# Side-chain replacements in a nanobody against a carboxymuconolactone decarboxylase family protein

The nanobody covered a largely helical surface of its target, a carboxymuconolactone decarboxylase family protein from Actinomycetes. The helices presented both charged and nonpolar side chains, and an acidic loop adjoined them.

Target sequence: MPFGGSLARRESELVILTVATERRCEYEREHHRLLGRRAGLTPAEIEGILADETVASLSPREQVLRESARVLVRTKDLDDVQWAALRRMTTEREAIELLLLVGHYDVLATTLTTLRLEPDKHR

Starting nanobody sequence: QVQLQESGGGLVQAGGSLRLSCAASGRTLGILFVGWYRQAPGKERELVATITFSGHANYADSVRGRFTIARDNAKNTVYLQMNSLNPEDTAVYYCNAILLNPDDDDIDNYWGQGTQVTVSS

A model of the two together, with the target as the first chain:
Amino acid sequence: MPFGGSLARRESELVILTVATERRCEYEREHHRLLGRRAGLTPAEIEGILADETVASLSPREQVLRESARVLVRTKDLDDVQWAALRRMTTEREAIELLLLVGHYDVLATTLTTLRLEPDKHR
Amino acid sequence: QVQLQESGGGLVQAGGSLRLSCAASGRTLGILFVGWYRQAPGKERELVATITFSGHANYADSVRGRFTIARDNAKNTVYLQMNSLNPEDTAVYYCNAILLNPDDDDIDNYWGQGTQVTVSS
């Protein structure tokens, strides 16, 4: 079975904002607010994600990406039903990219929180 | 084929409570996402509450604190507990679900037929 394409930038930013929200990481939340807008998320979508609310404008694929990111942060795994849902909406390559993306930003949030680093308030 | 059936509606006095159920029948591996919607006469359908496959719930401001959504994965059923009902809650309530079907590669929304809730003053 051939690999499909990569996650779109919009989709990556959706996942990053979800991880940032789950981790309550203010640095990542603020930094990716702008990057999310540049990647095609509307202000309403971004604020809904950051408030941990339902965002009805997300596609079914985007809803599964967001929820998978939430579960991965909370439990460090997906059960069989959750994995099947993800794989129905993604290629194998895209699913691996999601796992790595969530892991990366989860580690980054841990690092920033442990070091007590705050968003840049200058400039 | 997979179908959704709402139940638990009826007539209730203001201040009372009802519990709606949305059950998936047919072959399903699990309920992924559920939303409860309602539509009063002459009004547009509005989202009331949602629950995701991890159990994360959200509510419309008009019902927050009065309604609770919950899921029972073993029974493929989602519940909407409605407390402190008032006449403005009178509507037909619909469940909408995304289901994981073992025999189908597609993911699509399923809608129930609706259940009437009437709150008398």

All structures and binding effects described here came from computation rather than experiment. Residues are numbered sequentially along each chain, without an antibody numbering scheme. Each design introduced replacements into the running best, initially the starting nanobody.

## 1. T50H

Binder Thr50, in CDR2, hydrogen-bonded to target Thr54. Histidine was predicted to improve binding and was carried forward. It rested against Thr54 without the hydrogen bond, so its broader surface may have compensated in this setting.

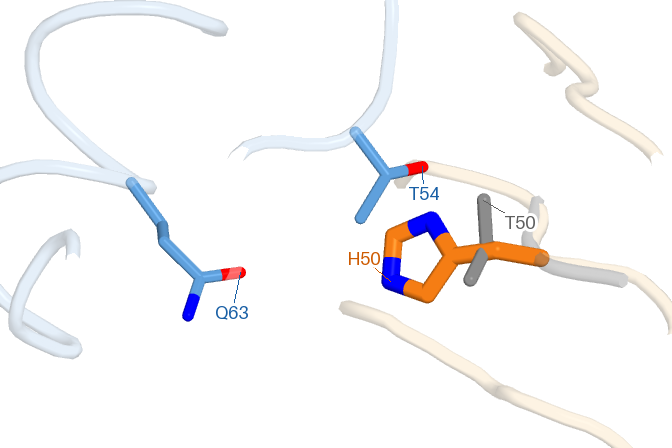
T50H beside target Thr54 and Gln63, with the old side chain gray, the new one orange and target residues blue. Only one of the repeated predictions is pictured each time, with dashes for its possible hydrogen bonds; the discussion ignores those that don't recur across predictions.

## 2. N58I + N101S

Binder Asn58 in CDR2 hydrogen-bonded to the target backbone at Asp52 and Thr54 and touched Glu53, while the backbone of CDR3 Asn101 bonded to target Arg88. The pair brought a large predicted loss and was discarded. No reliable binding arrangement emerged. Isoleucine cannot make side-chain hydrogen bonds, a plausible cause, although neither replacement was tested alone.

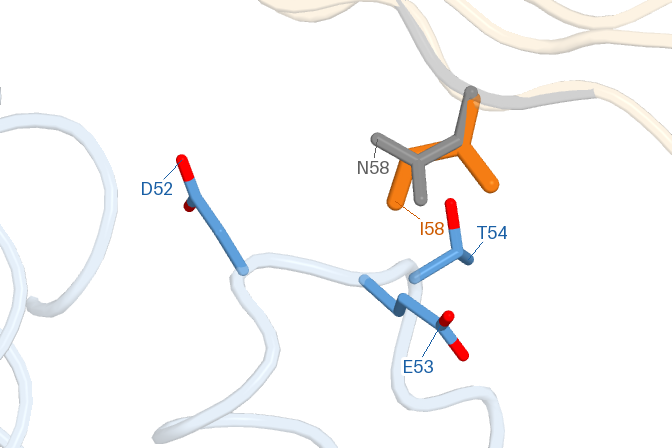
N58I overlaid on the earlier design's pose, near target Asp52, Glu53 and Thr54.

## 3. F33I

Phe33, in CDR1, lay against target Gln63, Val64 and Glu67. Isoleucine was predicted to impair binding severely and was not kept. The complex could not be modelled with confidence; a shorter, branched side chain may have covered the helix less well than the ring.

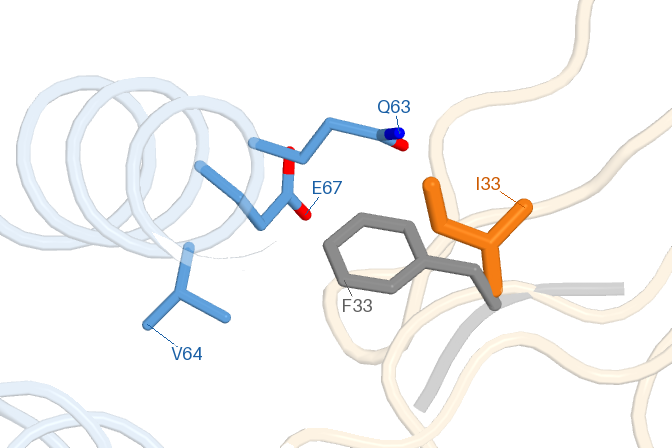
F33I overlaid on the earlier design's pose, near target Gln63, Val64 and Glu67.

## 4. T52H

Thr52, in CDR2, touched target Glu67 and hydrogen-bonded to it. Histidine caused a large predicted loss, so threonine stayed. The nanobody's placement became uncertain, perhaps because an imidazole ring could not fit where a small hydroxyl had met the carboxylate.

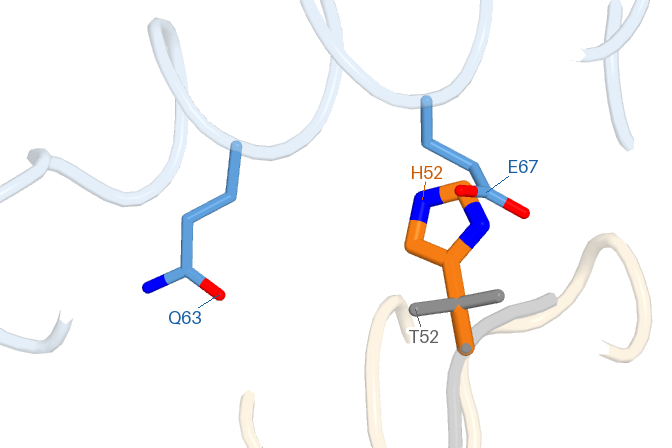
T52H overlaid on the earlier design's pose, near target Gln63 and Glu67.

## 5. I98L

Ile98, in CDR3, had no consistent contact with the target. Leucine gave a predicted gain and entered the running best. It reached target Pro60, and binder Ile107 gained contact with target Ala85. Moving the branch point away from the backbone probably let the loop settle against these nonpolar residues.

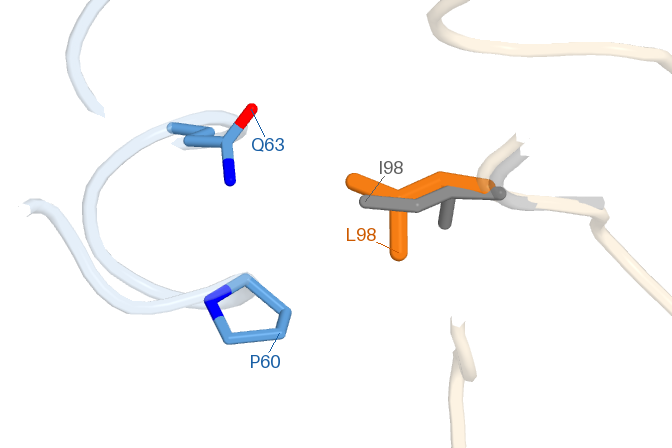
I98L beside target Pro60 and Gln63.

## 6. F33D + D104N

Binder Phe33 covered target Gln63, Val64 and Glu67, and the backbone of CDR3 Asp104 hydrogen-bonded to target Arg88. Together the replacements were predicted to impair binding greatly and were dropped. No dependable pose was found. Losing the ring and placing a negative charge near Glu67 could explain this, but a contribution from D104N could not be excluded.

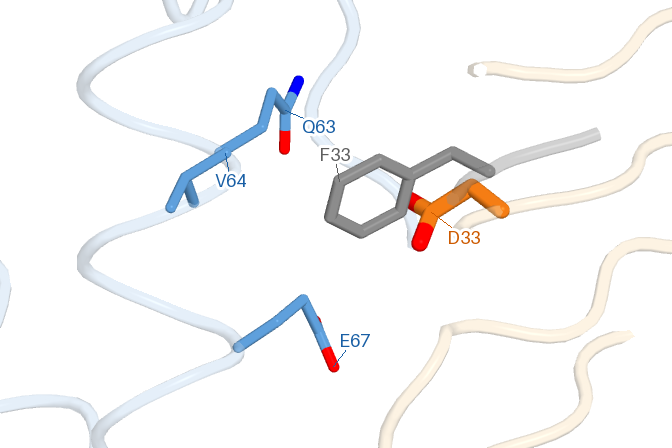
F33D beside target Gln63, Val64 and Glu67.

## 7. V34A

Val34, in CDR1, made no persistent target contact. Shortening it to alanine produced a large predicted loss, leaving the running best unchanged. The modelled complex was unreliable, and direct contacts offered no explanation.

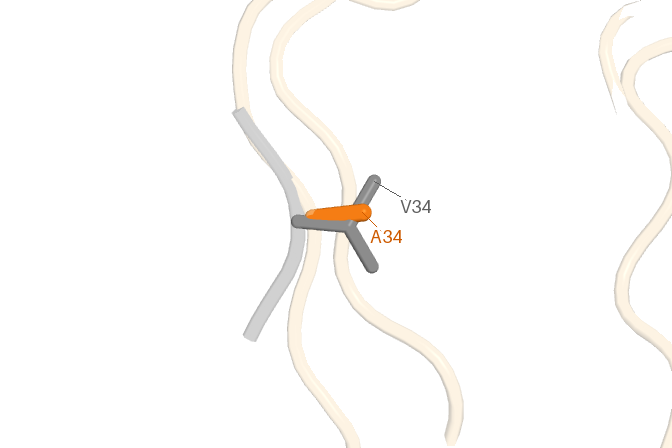
V34A, with no target residue near enough to draw.

## 8. D106V

Asp106, in CDR3, only grazed target Arg88. Valine was predicted to impair binding sharply and was set aside. With no well-defined complex to inspect, a lost charge attraction or an altered loop shape remained conjecture.

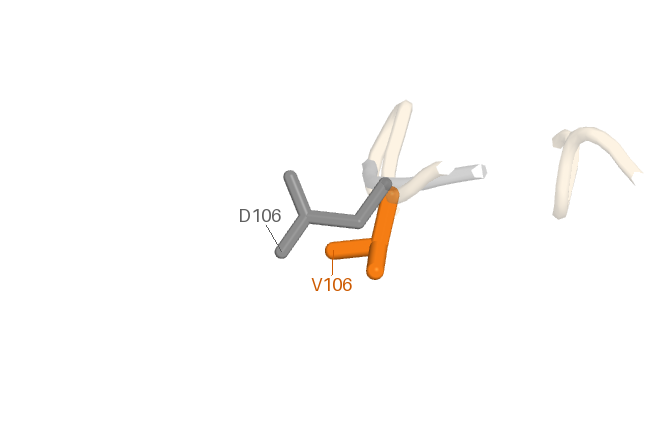
D106V overlaid on the earlier design's pose, with no target residue near enough to draw.

## 9. G30A + F53Y

Gly30 in CDR1 brushed target Val81, while Phe53 in CDR2 lay against target Glu67, Val71 and Gln82. The result was a predicted gain, and both replacements were retained. Ala30 stayed marginal to the interface. Tyr53 kept the Glu67 and Gln82 contacts, lost Val71 and hydrogen-bonded to target Ser68, while binder Leu100 lost contact with target Ala84. The new hydroxyl may have helped, as may a stiffer CDR1; their effects were not separated.

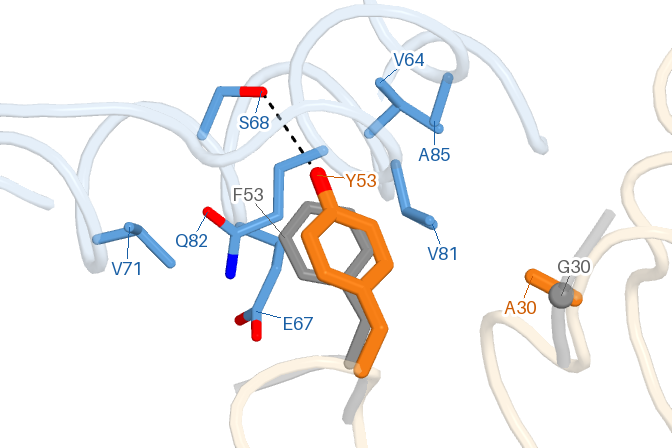
G30A + F53Y with target Val64, Glu67, Ser68, Val71, Val81, Gln82 and Ala85.

## 10. F33I

Binder Phe33, still against target Gln63, Val64 and Glu67, was replaced by isoleucine in the updated running best. The predicted loss was large, and phenylalanine remained. Ile33 reached only Gln63. Binder Tyr53 lost target Glu67 and Ser68 but gained Val81, binder His56 no longer rested on target Asp52, and binder His50 gained a hydrogen bond to target Thr54. These shifts suggested that the ring helped position CDR2.

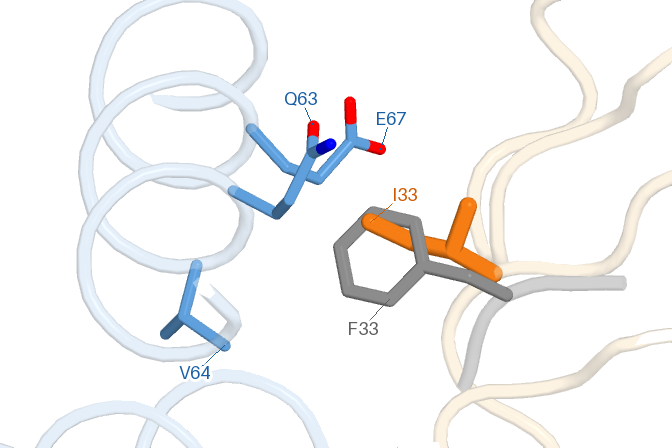
F33I beside target Gln63, Val64 and Glu67.

## 11. P102F

Pro102, in CDR3, made glancing contact with target Arg88. Phenylalanine left predicted binding essentially unchanged and was not adopted. Its ring found no stable partner on the target, which probably explained the lack of benefit. Binder Tyr53 exchanged target Glu67 and Ser68 for Val81, suggesting that the Ser68 bond was dispensable.

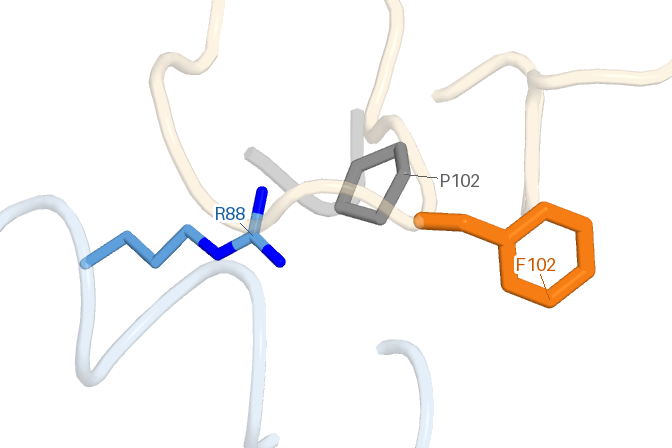
P102F beside target Arg88.

## 12. F33L + T52H

Binder Phe33 contacted target Gln63, Val64 and Glu67, and binder Thr52 touched and hydrogen-bonded to that same glutamate. The combination was predicted to impair binding severely and was rejected. No trustworthy pose resulted. Because T52H alone had already been damaging, leucine's effect could not be judged.

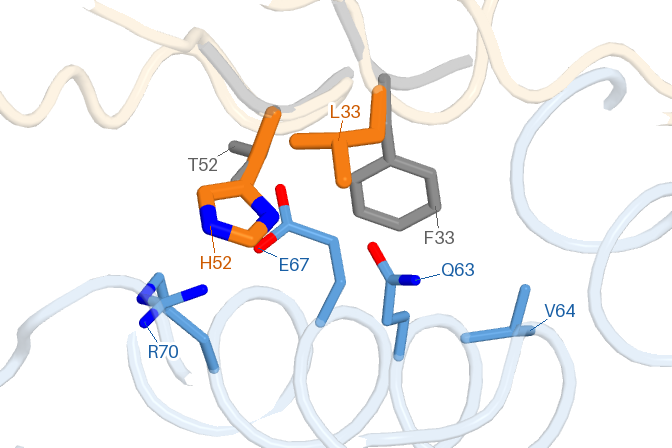
F33L + T52H overlaid on the earlier design's pose, near target Gln63, Val64, Glu67 and Arg70.

## 13. N109I

Asn109, in CDR3, scarcely reached target Pro60. Isoleucine brought a large predicted loss and was not carried forward. It did lie against Pro60, while binder His50 bonded to target Thr54 and binder Tyr53 traded target Glu67 and Ser68 for Val81. That trade had appeared harmless in design 11, so the contacts did not account for the loss.

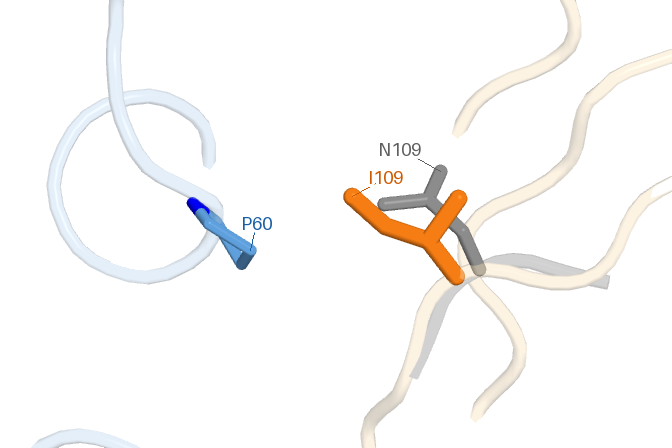
N109I beside target Pro60.

## 14. V34A + H50T

Binder Val34 lacked a steady target partner, and binder His50 rested on target Thr54. The pair was predicted to improve binding and became the running best. Ala34 still had no consistent contact, whereas the restored Thr50 both touched and hydrogen-bonded to Thr54. Binder Tyr53 gained target Val81, and binder Phe33 lost its contacts with target Gln63, Val64 and Glu67. Since designs 1 and 7 had favored histidine and valine, the effects apparently depended on each other or on the intervening replacements.

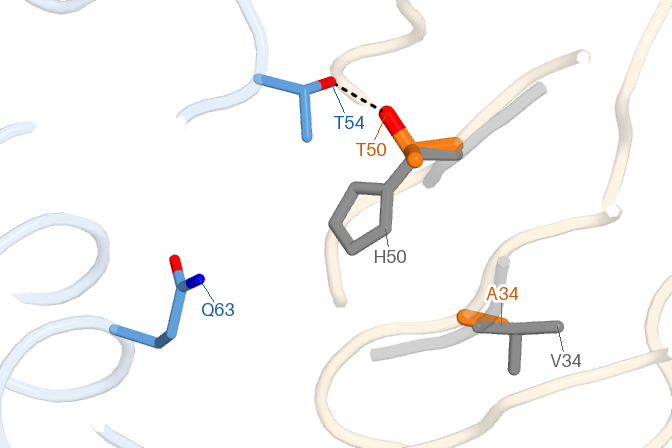
V34A + H50T with target Thr54 and Gln63.

## 15. T50N + D103R

Binder Thr50 touched and hydrogen-bonded to target Thr54, while CDR3 Asp103 skimmed target Arg88. A predicted loss followed, and neither replacement was kept. Asn50 preserved both interactions, and Arg103 remained at the fringe of Arg88. Repulsion between the arginines was plausible, but the unchanged contacts singled out neither replacement.

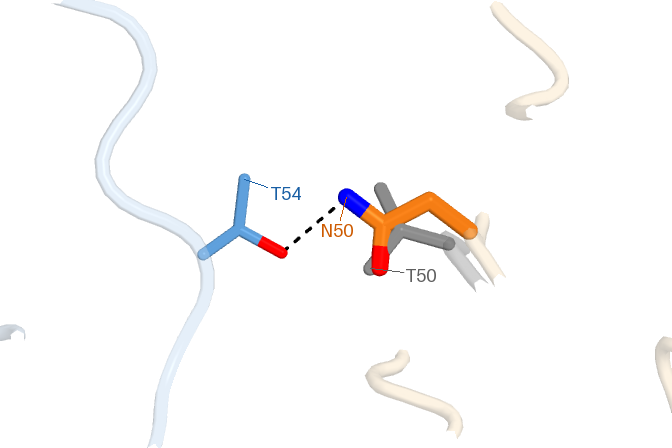
T50N beside target Thr54.

## The best design and what the target favored

Design 14 was the best overall, with a large predicted gain over the start. It carried G30A + V34A + F53Y + I98L, with position 50 restored to threonine, and its interface was modelled with confidence.

Final sequence: QVQLQESGGGLVQAGGSLRLSCAASGRTLAILFAGWYRQAPGKERELVATITYSGHANYADSVRGRFTIARDNAKNTVYLQMNSLNPEDTAVYYCNALLLNPDDDDIDNYWGQGTQVTVSS

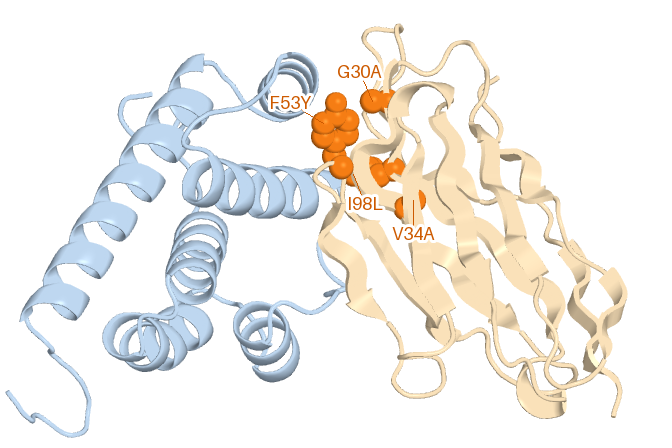
The final complex, with the target pale blue, the binder pale orange and side chains that differ from the start shown as orange spheres.

The predictions favored a polar CDR2 facing the target's acidic residues. The small hydroxyl-bearing Thr52 and Ser54 of the binder bonded to target Glu67, binder His56 and Asn58 to target Asp52, and binder Thr50 to target Thr54, which framework Leu47 also touched.

Elsewhere they favored nonpolar or aromatic side chains: binder Leu32 on target Ala85, Tyr53 on target Val81 and Gln82, Leu98 on target Pro60, and Ile107 across target Ala85, Arg88 and Met89. Target Arg88 was also held by binder Leu100 and the backbone of binder Asn101.

Within the binder, the predictions supported keeping Phe33, although it ended without steady target contacts, and avoiding a bulky histidine at 52 or branched nonpolar residues at 106 and 109. Evidence against a nonpolar residue at 58 or a positive charge at 103 came only from paired replacements. Preferences at 34 and 50 changed with the surrounding sequence and would need retesting in any new background.